Designing a minibinder against Microbulbifer ecotin

The target is ecotin from Microbulbifer, a member of a family of bacterial serine protease inhibitors. The sequence used may represent one domain of the protein.

Target sequence: MARSLLPVLILCYALPLQAAEPLDAFPSEVEGKYRHVIELPKVVDESRFMVELVPGKNALADCNLRSFNAPLQRQVLPGWGYPYYVLADLKPAQGTSKVCGPDSESRRFIRVRGKGLILPYTSSQPLVVYLPEGVQLKYRVWRADKNLSDAQSK

The site combines a loop stretch (Glu39, Pro41, Lys42, Val43, Val44 and Asp45), strand residues Phe49, Tyr139, Val141 and Arg143, and Lys146 in another loop. Every structure and outcome here is a computed prediction, with no binding measurements behind it.

Starting binder, 94 residues: SSEEDKEELEELLEAVENGELTAAEGVITAFFNLILDGEVSEEKIDEYIKLLEEEFGIKISDKVKEKIKELLLKNSNGVIGNSKFQQLIKEAVQ

Computed backbone of the complex, before any changes:
Amino acid sequence: MARSLLPVLILCYALPLQAAEPLDAFPSEVEGKYRHVIELPKVVDESRFMVELVPGKNALADCNLRSFNAPLQRQVLPGWGYPYYVLADLKPAQGTSKVCGPDSESRRFIRVRGKGLILPYTSSQPLVVYLPEGVQLKYRVWRADKNLSDAQSK
Amino acid sequence: SSEEDKEELEELLEAVENGELTAAEGVITAFFNLILDGEVSEEKIDEYIKLLEEEFGIKISDKVKEKIKELLLKNSNGVIGNSKFQQLIKEAVQ
């Protein structure tokens, strides 16, 4: 006569707290500058690697070697502790003063030089860089030898 | 050379088996090394993927192989820091 009511085990799956993705903590702009991101993969022995940042823009240039100059400044997000980098405003490009022949002009990528553009390699967080409008971010990875070499004692 | 590639892949597989890398991280590192060695051509990519499948004991679908080739041939250096490429590999080795 008694119907045994089995207790309904309400399986409260704790929905995984959706942690904000690391990029969500970074604003889209800082000081009127635009966000660029490099997400380096995890590799064995990351201390053997460096990242060379090469900000720049395409511009019409003659035969002279030209570059912009601006330092890259490291900042830390308040409250989060994540680093990010901000490139200062570019001063006019500087270069050599060669006399160029006719038809020497072409569109070239004019790079930025300055302090702070070579960084340690890490995969533990995104590399977040804020650049002035119209500035592209290029980069390349440096890889050290696996083995150390002895120097000569002379 | 194909023998040097095999030795590098064996070292990566060892790191995966030791828990230093996940399988996906091992495959990503293999392509990272290919890019850094500067040997990115259609023929080399095809040969390297075959060797990777053999050494890791995995199978990559033809659709994914073609996407890998497309991405590497278009901009090999940019692929190193590109999350789309990394996500493609993570899905391929699940």

Initially, the binder's helix 2 lies across the site, while a binder loop and the start of helix 5 meet target Glu39 and Tyr139. Binder Glu11 and Asp37 form salt bridges with target Lys146 and Arg143, respectively. All changes are in the binder, and each mutant is made from and compared with the running best, at first the starting design.

Mutant 1. What happens when Asn82Lys, Ser83Lys and Gln86Phe are combined? Prediction: a large loss, with no reliable binding pose. Loop residue Asn82 only grazes target Glu39, but Ser83 and Gln86 in helix 5 hydrogen-bond to its side chain and backbone, respectively. Gln86 also rests on target Pro41. Lysines might seem to suit a glutamate, but they may fit poorly here, and phenylalanine cannot supply the glutamine's hydrogen bond.

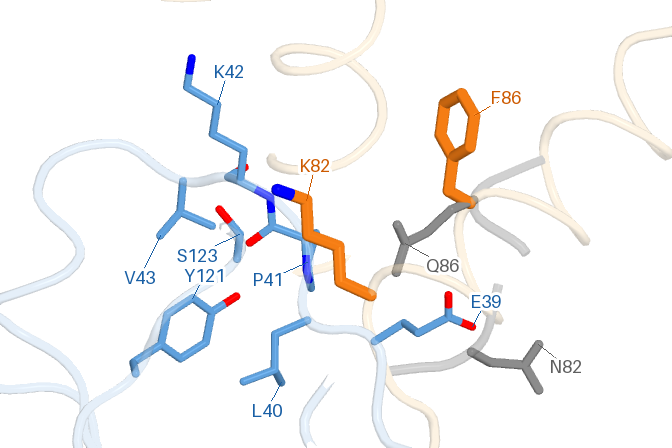
Gln86Phe and Asn82Lys, overlaid on the earlier pose near target Glu39, Pro41 and Lys42, with old side chains gray, new ones orange and target residues blue. These views use one predicted model apiece and draw its polar contacts as dashes; the text goes by what most predictions agree on, which may be fewer bonds.

Mutant 2. How does Gln86Leu fare alone? Prediction: the loss is again large, and the binder cannot be placed with confidence. Leucine could in principle cover target Pro41, but it has no amide to bond with the backbone of target Glu39. That polar contact probably matters in this pose.

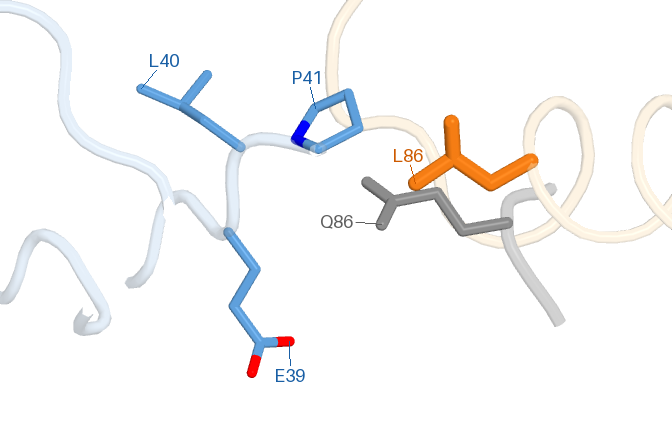
Gln86Leu beside target Glu39, Leu40 and Pro41.

Mutant 3. What does Ala23Pro do near the start of helix 2? Prediction: a gain, and this mutant becomes the running best. Alanine has no lasting target contact, whereas proline sits against target Leu9, outside the main site. Proline is often comfortable in a helix's first turn, so either the new nonpolar contact or a stiffer backbone could explain the benefit.

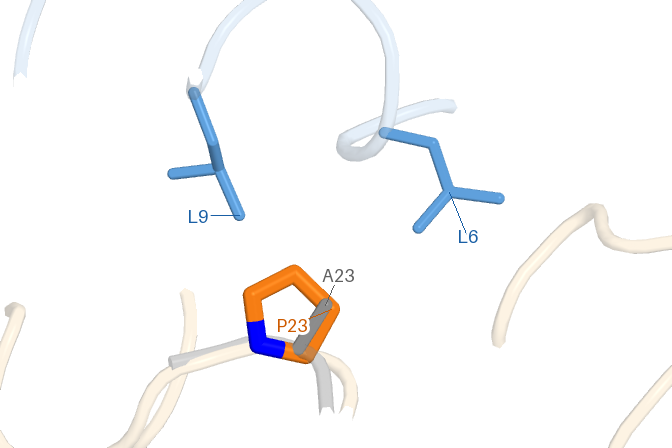
Ala23Pro near target Leu6 and Leu9, with the earlier binder overlaid on the mutant's pose.

Mutant 4. What follows from Glu10Ile, Gly81Leu and Gln86Lys? Prediction: together they bring a loss. Position 10 in helix 1 stays off the target. In the loop, Gly81's backbone hydrogen bonds to target Glu39 and Tyr139 give way to leucine packing against those residues and target Ile38. Lys86 merely brushes target Glu39, losing the glutamine's bond and Pro41 contact. Elsewhere, binder Ile28, Phe32 and Ser83 lose contacts with target Pro41, Phe49 and Glu39, respectively. The added packing apparently fails to compensate.

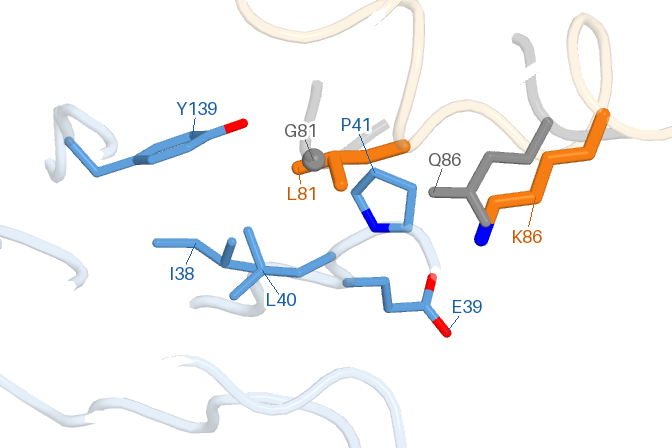
Gly81Leu and Gln86Lys with target Ile38, Glu39, Pro41 and Tyr139.

Mutant 5. What is the effect of Phe32His, Ile80Val and Ser83Arg? Prediction: no trustworthy pose emerges, and the loss is large. Phe32 in helix 2 covers target Pro41, Val43, Phe49, Tyr121 and Val141, a largely nonpolar patch that may suit histidine poorly. Valine shortens loop residue Ile80, which lightly touches the same region, and arginine replaces the small serine bonded to target Glu39. Any of these could contribute.

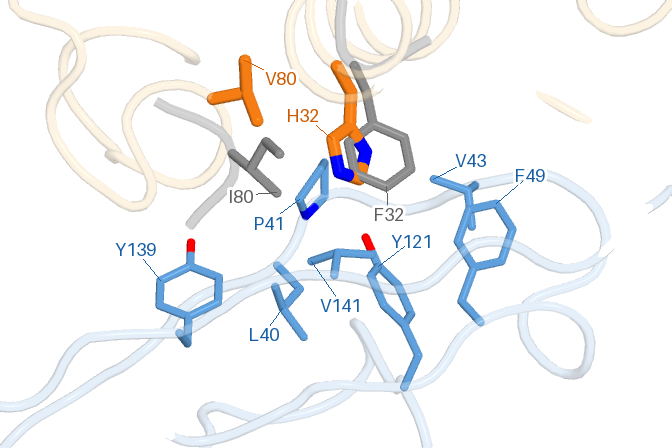
Phe32His and Ile80Val among target Pro41, Val43, Phe49, Tyr121, Tyr139 and Val141.

Mutant 6. How does Ser83Phe compare with the running best? Prediction: this single change causes a large loss and leaves the pose uncertain. It removes the hydroxyl that bonds to target Glu39 and puts a bulky ring beside that charge. Lysine and arginine here also appear in mutants with large losses, consistent with a need for something small and polar.

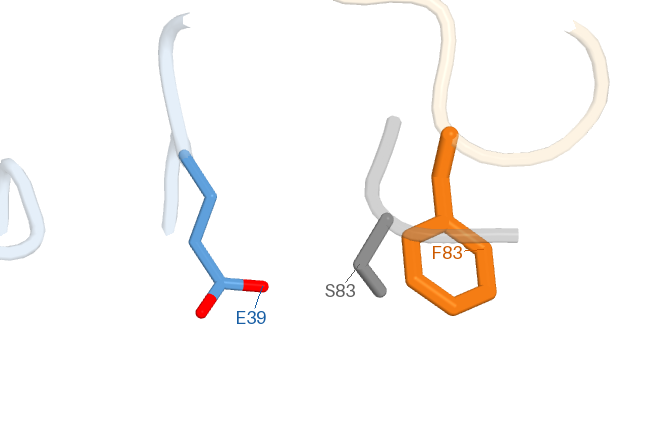
Ser83Phe next to target Glu39.

Mutant 7. What comes of Glu10Asp, Glu17Gln and Ile58Glu? Prediction: a loss. Positions 10 and 17 in helix 1 and 58 in a loop have no persistent target contacts before or after, so contacts do not explain it. Replacing a nonpolar isoleucine with a charge might disturb the binder's own fold.

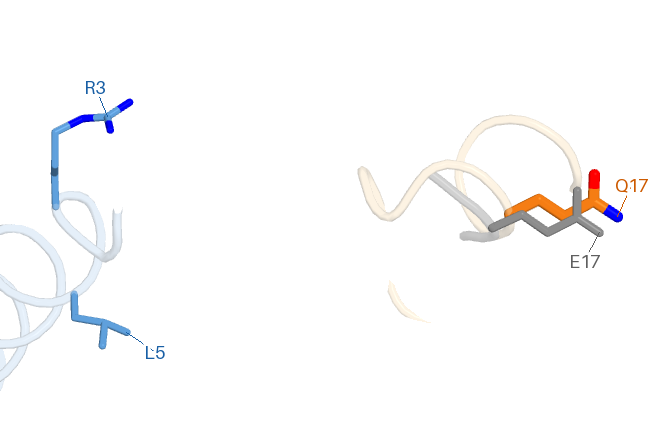
Glu17Gln near target Arg3 and Leu5.

Mutant 8. Where do Val16Ile, Glu20Ile and Gln94Met leave the design? Prediction: they produce a loss. Loop residue 20 keeps its backbone hydrogen bond to target Lys42 but stops touching target Val44, despite becoming more hydrophobic. Position 16 in helix 1 and terminal position 94 stay off the target, while binder Ile80 gains contact with target Pro41. The missing Val44 contact is a possible cause, though it is not isolated.

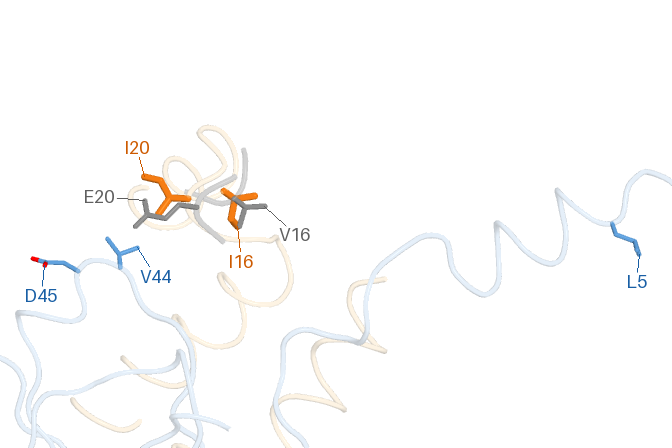
Glu20Ile and Val16Ile with target Leu5, Val44 and Asp45.

Mutant 9. What about Glu10Ile, Glu55Ala and Val93Ile? Prediction: essentially no change, so the running best stays. These positions, in helices 1, 3 and 5, make no regular target contact in either form. The tolerance of Glu10Ile here suggests that the loss in mutant 4 comes from its other changes.

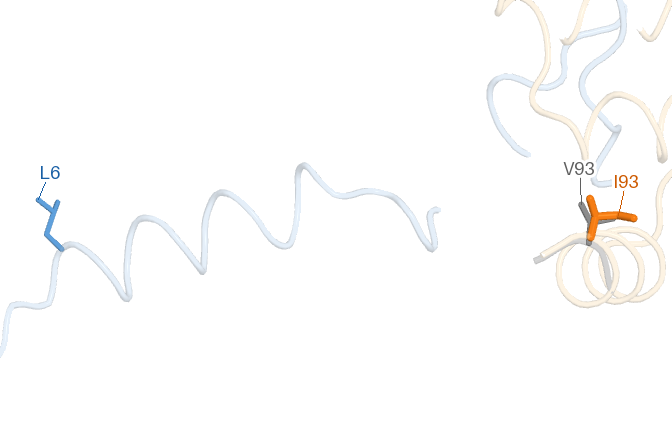
Val93Ile near target Leu6.

Mutant 10. How does the binder respond to Val16Gln, Phe56Asp and Ile80Trp? Prediction: it suffers a large loss and has no dependable pose. Val16 in helix 1 and Phe56 in helix 3 do not engage the target, so polar replacements may harm internal packing. Ile80 skims target residues including Pro41, Tyr139 and Val141, where tryptophan may be too large.

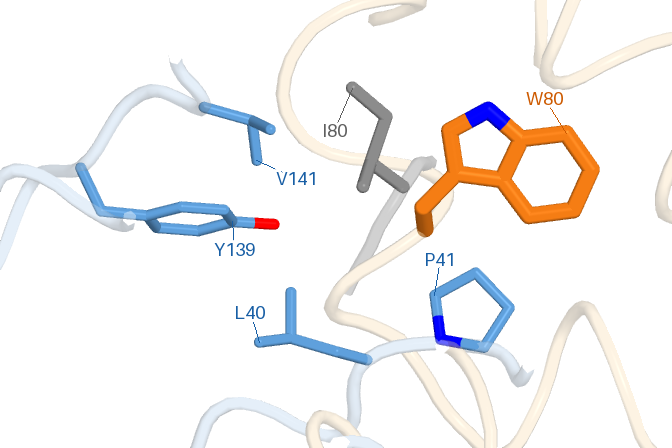
Ile80Trp, overlaid on the earlier pose, with target Leu40, Pro41, Tyr139 and Val141.

Mutant 11. What results from Leu12Lys, Leu13Arg and Glu25Gly? Prediction: the loss is large, with no convincing placement on the target. The helix 1 leucines have no steady target contact, but charging them could disrupt the binder's core. Glycine removes the side chain that lies against target Lys42 and may also loosen helix 2.

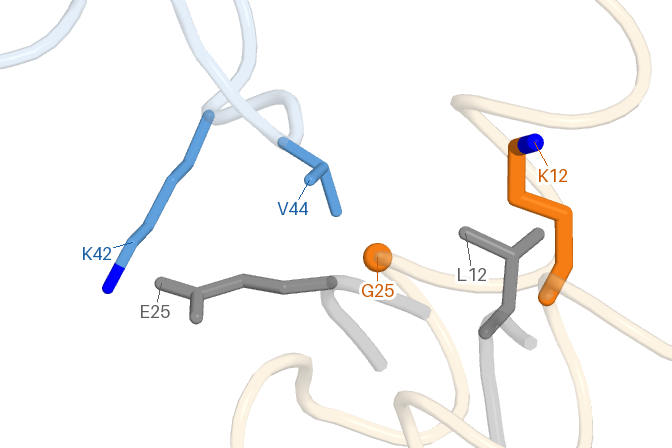
Glu25Gly and Leu12Lys near target Lys42 and Val44.

Mutant 12. What does Glu25Gln do by itself? Prediction: it gives a loss. Glutamine lies against target Lys42 just as glutamate does, so the contacts offer no explanation. Removing a negative charge beside the lysine may weaken attraction in this design, although no salt bridge is seen there.

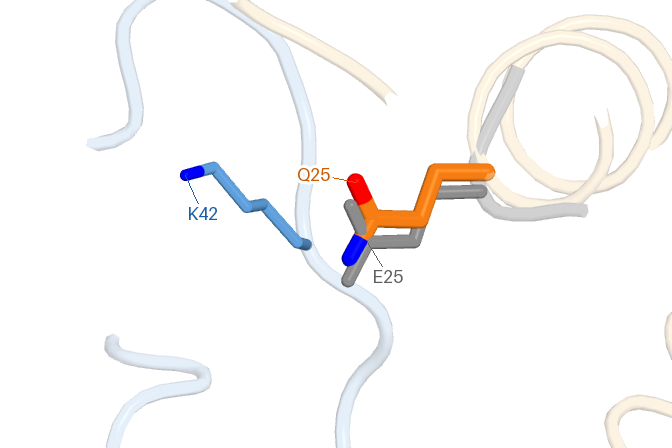
Glu25Gln beside target Lys42.

Mutant 13. What happens with Ile28Glu, Thr29Gln and Glu47Lys? Prediction: a gain, and all three changes enter the running best. The pose shifts. In helix 2, Glu28 retains isoleucine's contact with target Pro41. Thr29 touches target Val43 and bonds to the backbone of target Lys42; the longer Gln29 lies along both Val43 and Val44 and bonds to the Val44 backbone instead. Position 47 in helix 3 stays off the target. Binder Ile80 settles against target Pro41, while Phe32 leaves target Phe49 and Gly81 loses its bonds to target Glu39 and Tyr139. Glutamine's reach is a plausible benefit, but no change is tested alone.

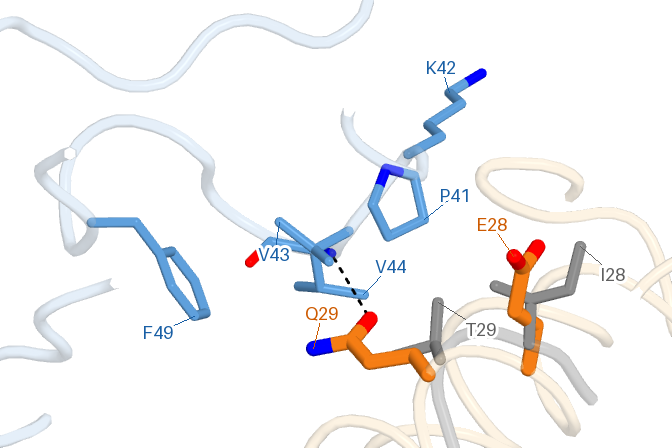
Thr29Gln and Ile28Glu along target Pro41, Lys42, Val43, Val44 and Phe49.

Mutant 14. How does the loop change Asn77Asp fare? Prediction: a loss. Neither side chain holds a target contact. Binder Phe32 even regains target Phe49, and Ile80 adds a backbone hydrogen bond to target Tyr139. Contacts thus leave the result unexplained; the new charge may affect the loop itself.

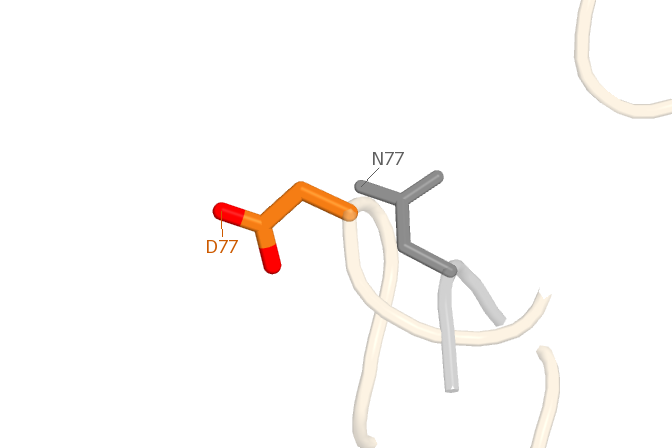
Asn77Asp, with no target residue close enough to show.

Mutant 15. What is the effect of Lys84Glu in helix 5? Prediction: neither a clear gain nor a clear loss, and the change is not kept. Neither residue engages the target, which probably explains why reversing the charge matters so little.

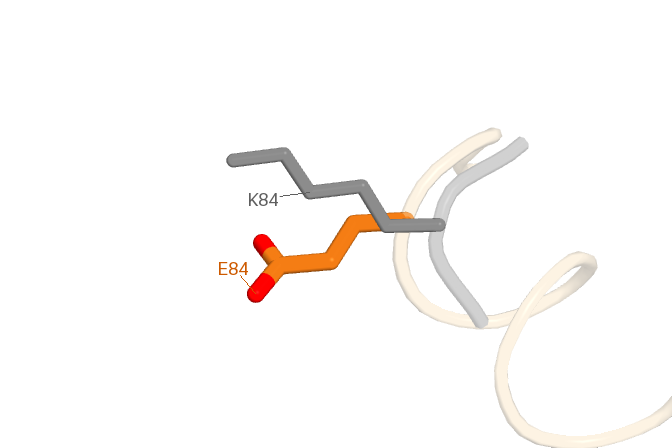
Lys84Glu, with no target residue within drawing range.

Mutant 16. What follows from Ala15Leu, Glu25Lys and Asn33Asp? Prediction: a large loss, with the pose left unresolved. Ala15 in helix 1 just reaches target Val44, where leucine may crowd. Lys25 would put a positive charge beside target Lys42. Asn33 in helix 2 hydrogen-bonds to target Arg143, and although aspartate looks complementary, it would sit near binder Asp37, already paired with that arginine. These possibilities cannot be separated.

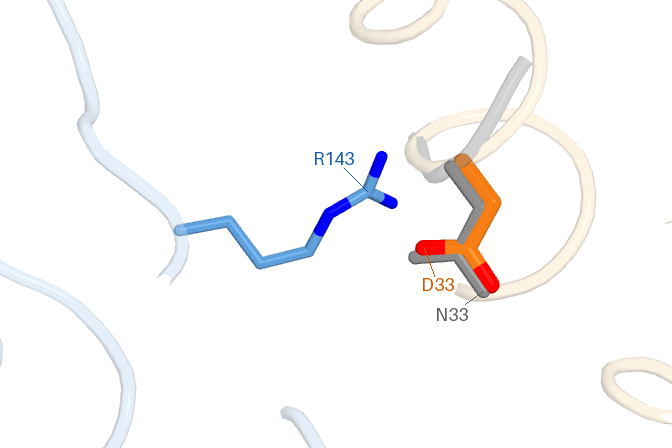
Asn33Asp, overlaid on the earlier pose, beside target Arg143.

Mutant 17. How do Glu25Gln, Phe32Ile and Lys84Glu behave together? Prediction: they yield a gain and are all carried forward. Gln25 still meets target Lys42, and Glu84 stays off the target. Ile32 keeps target Pro41 but gives up Val43, Tyr121 and Val141. Binder Ile80 now rests on target Val141 and makes a backbone hydrogen bond to target Tyr139, so a smaller residue 32 may let the loop sit closer. This remains an inference: Glu25Gln alone gives a loss in an earlier design, Lys84Glu alone is neutral, and Phe32Ile is not tested separately.

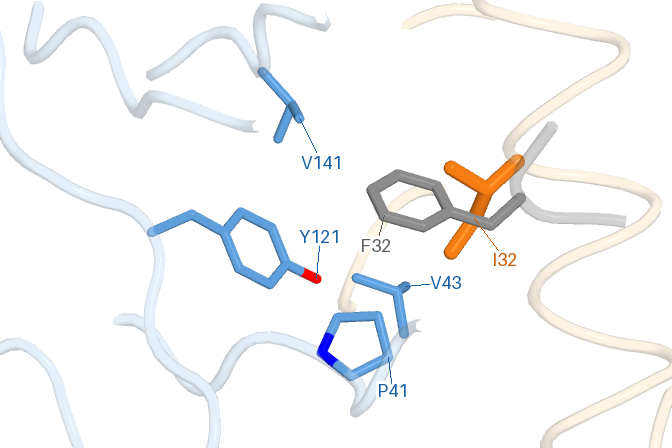
Phe32Ile with target Pro41, Val43, Tyr121 and Val141.

Mutant 18. What comes of Leu12Gly, Gln29Glu and Ile80Val? Prediction: a large loss. Glu29 preserves the glutamine's contacts with target Val43 and Val44, but adds a charge against nonpolar residues. Val80 keeps target Pro41 and the Tyr139 bond but no longer reaches target Val141. Gly12 loses a faint contact with target Val44 and may destabilize helix 1. Each could play a part.

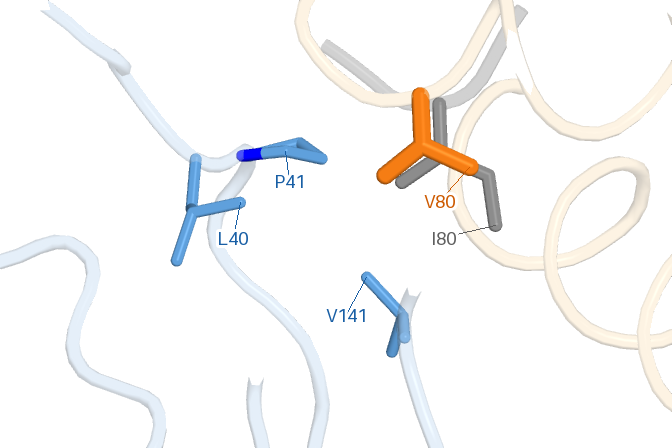
Ile80Val near target Leu40, Pro41 and Val141.

The best design overall is mutant 17, a large predicted gain over the start, with a confidently modelled interface. It carries Ala23Pro, Glu25Gln, Ile28Glu, Thr29Gln, Phe32Ile, Glu47Lys and Lys84Glu.

Final sequence: SSEEDKEELEELLEAVENGELTPAQGVEQAFINLILDGEVSEEKIDKYIKLLEEEFGIKISDKVKEKIKELLLKNSNGVIGNSEFQQLIKEAVQ

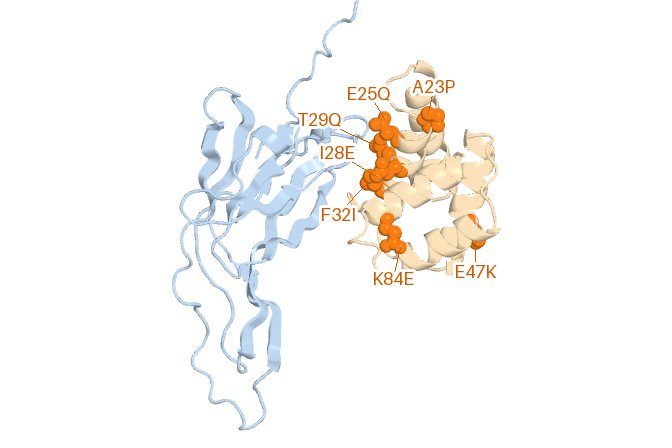
The final complex, with the target pale blue, the binder pale orange and side chains that differ from the start shown as orange spheres.

For this target, the predictions favor a helix laid along the Pro41 to Val44 stretch, supported by a close-fitting loop. Binder Gln29 offers a long, neutral side chain that follows the target valines and bonds to the Val44 backbone. Binder Ile32 and Ile80 supply medium-sized nonpolar groups at target Pro41, joined by Glu28, and Ile80 also reaches target Val141 and bonds through its backbone to Tyr139. Binder Leu21 covers target Lys42 and Val44, with Glu20 and Gln25 also meeting the lysine, while Leu36 covers target Phe49, Val141 and Arg143. Polar partners complete the interface: binder Asn33 and Asp37 for target Arg143, and Glu11 for target Lys146. Proline is favored at binder position 23, although its contact with target Leu9 is not a steady part of the final interface.

The predictions argue against aspartate at binder position 77, and against a bulky residue at 83 or a nonpolar one at 86, both tested in the earlier pose where these positions bond to target Glu39. Less certainly, since the changes come in groups, they discourage resizing Ile80, placing lysine or glycine at 25, and replacing nonpolar binder residues such as Leu12, Leu13, Phe56 and Ile58 with charges.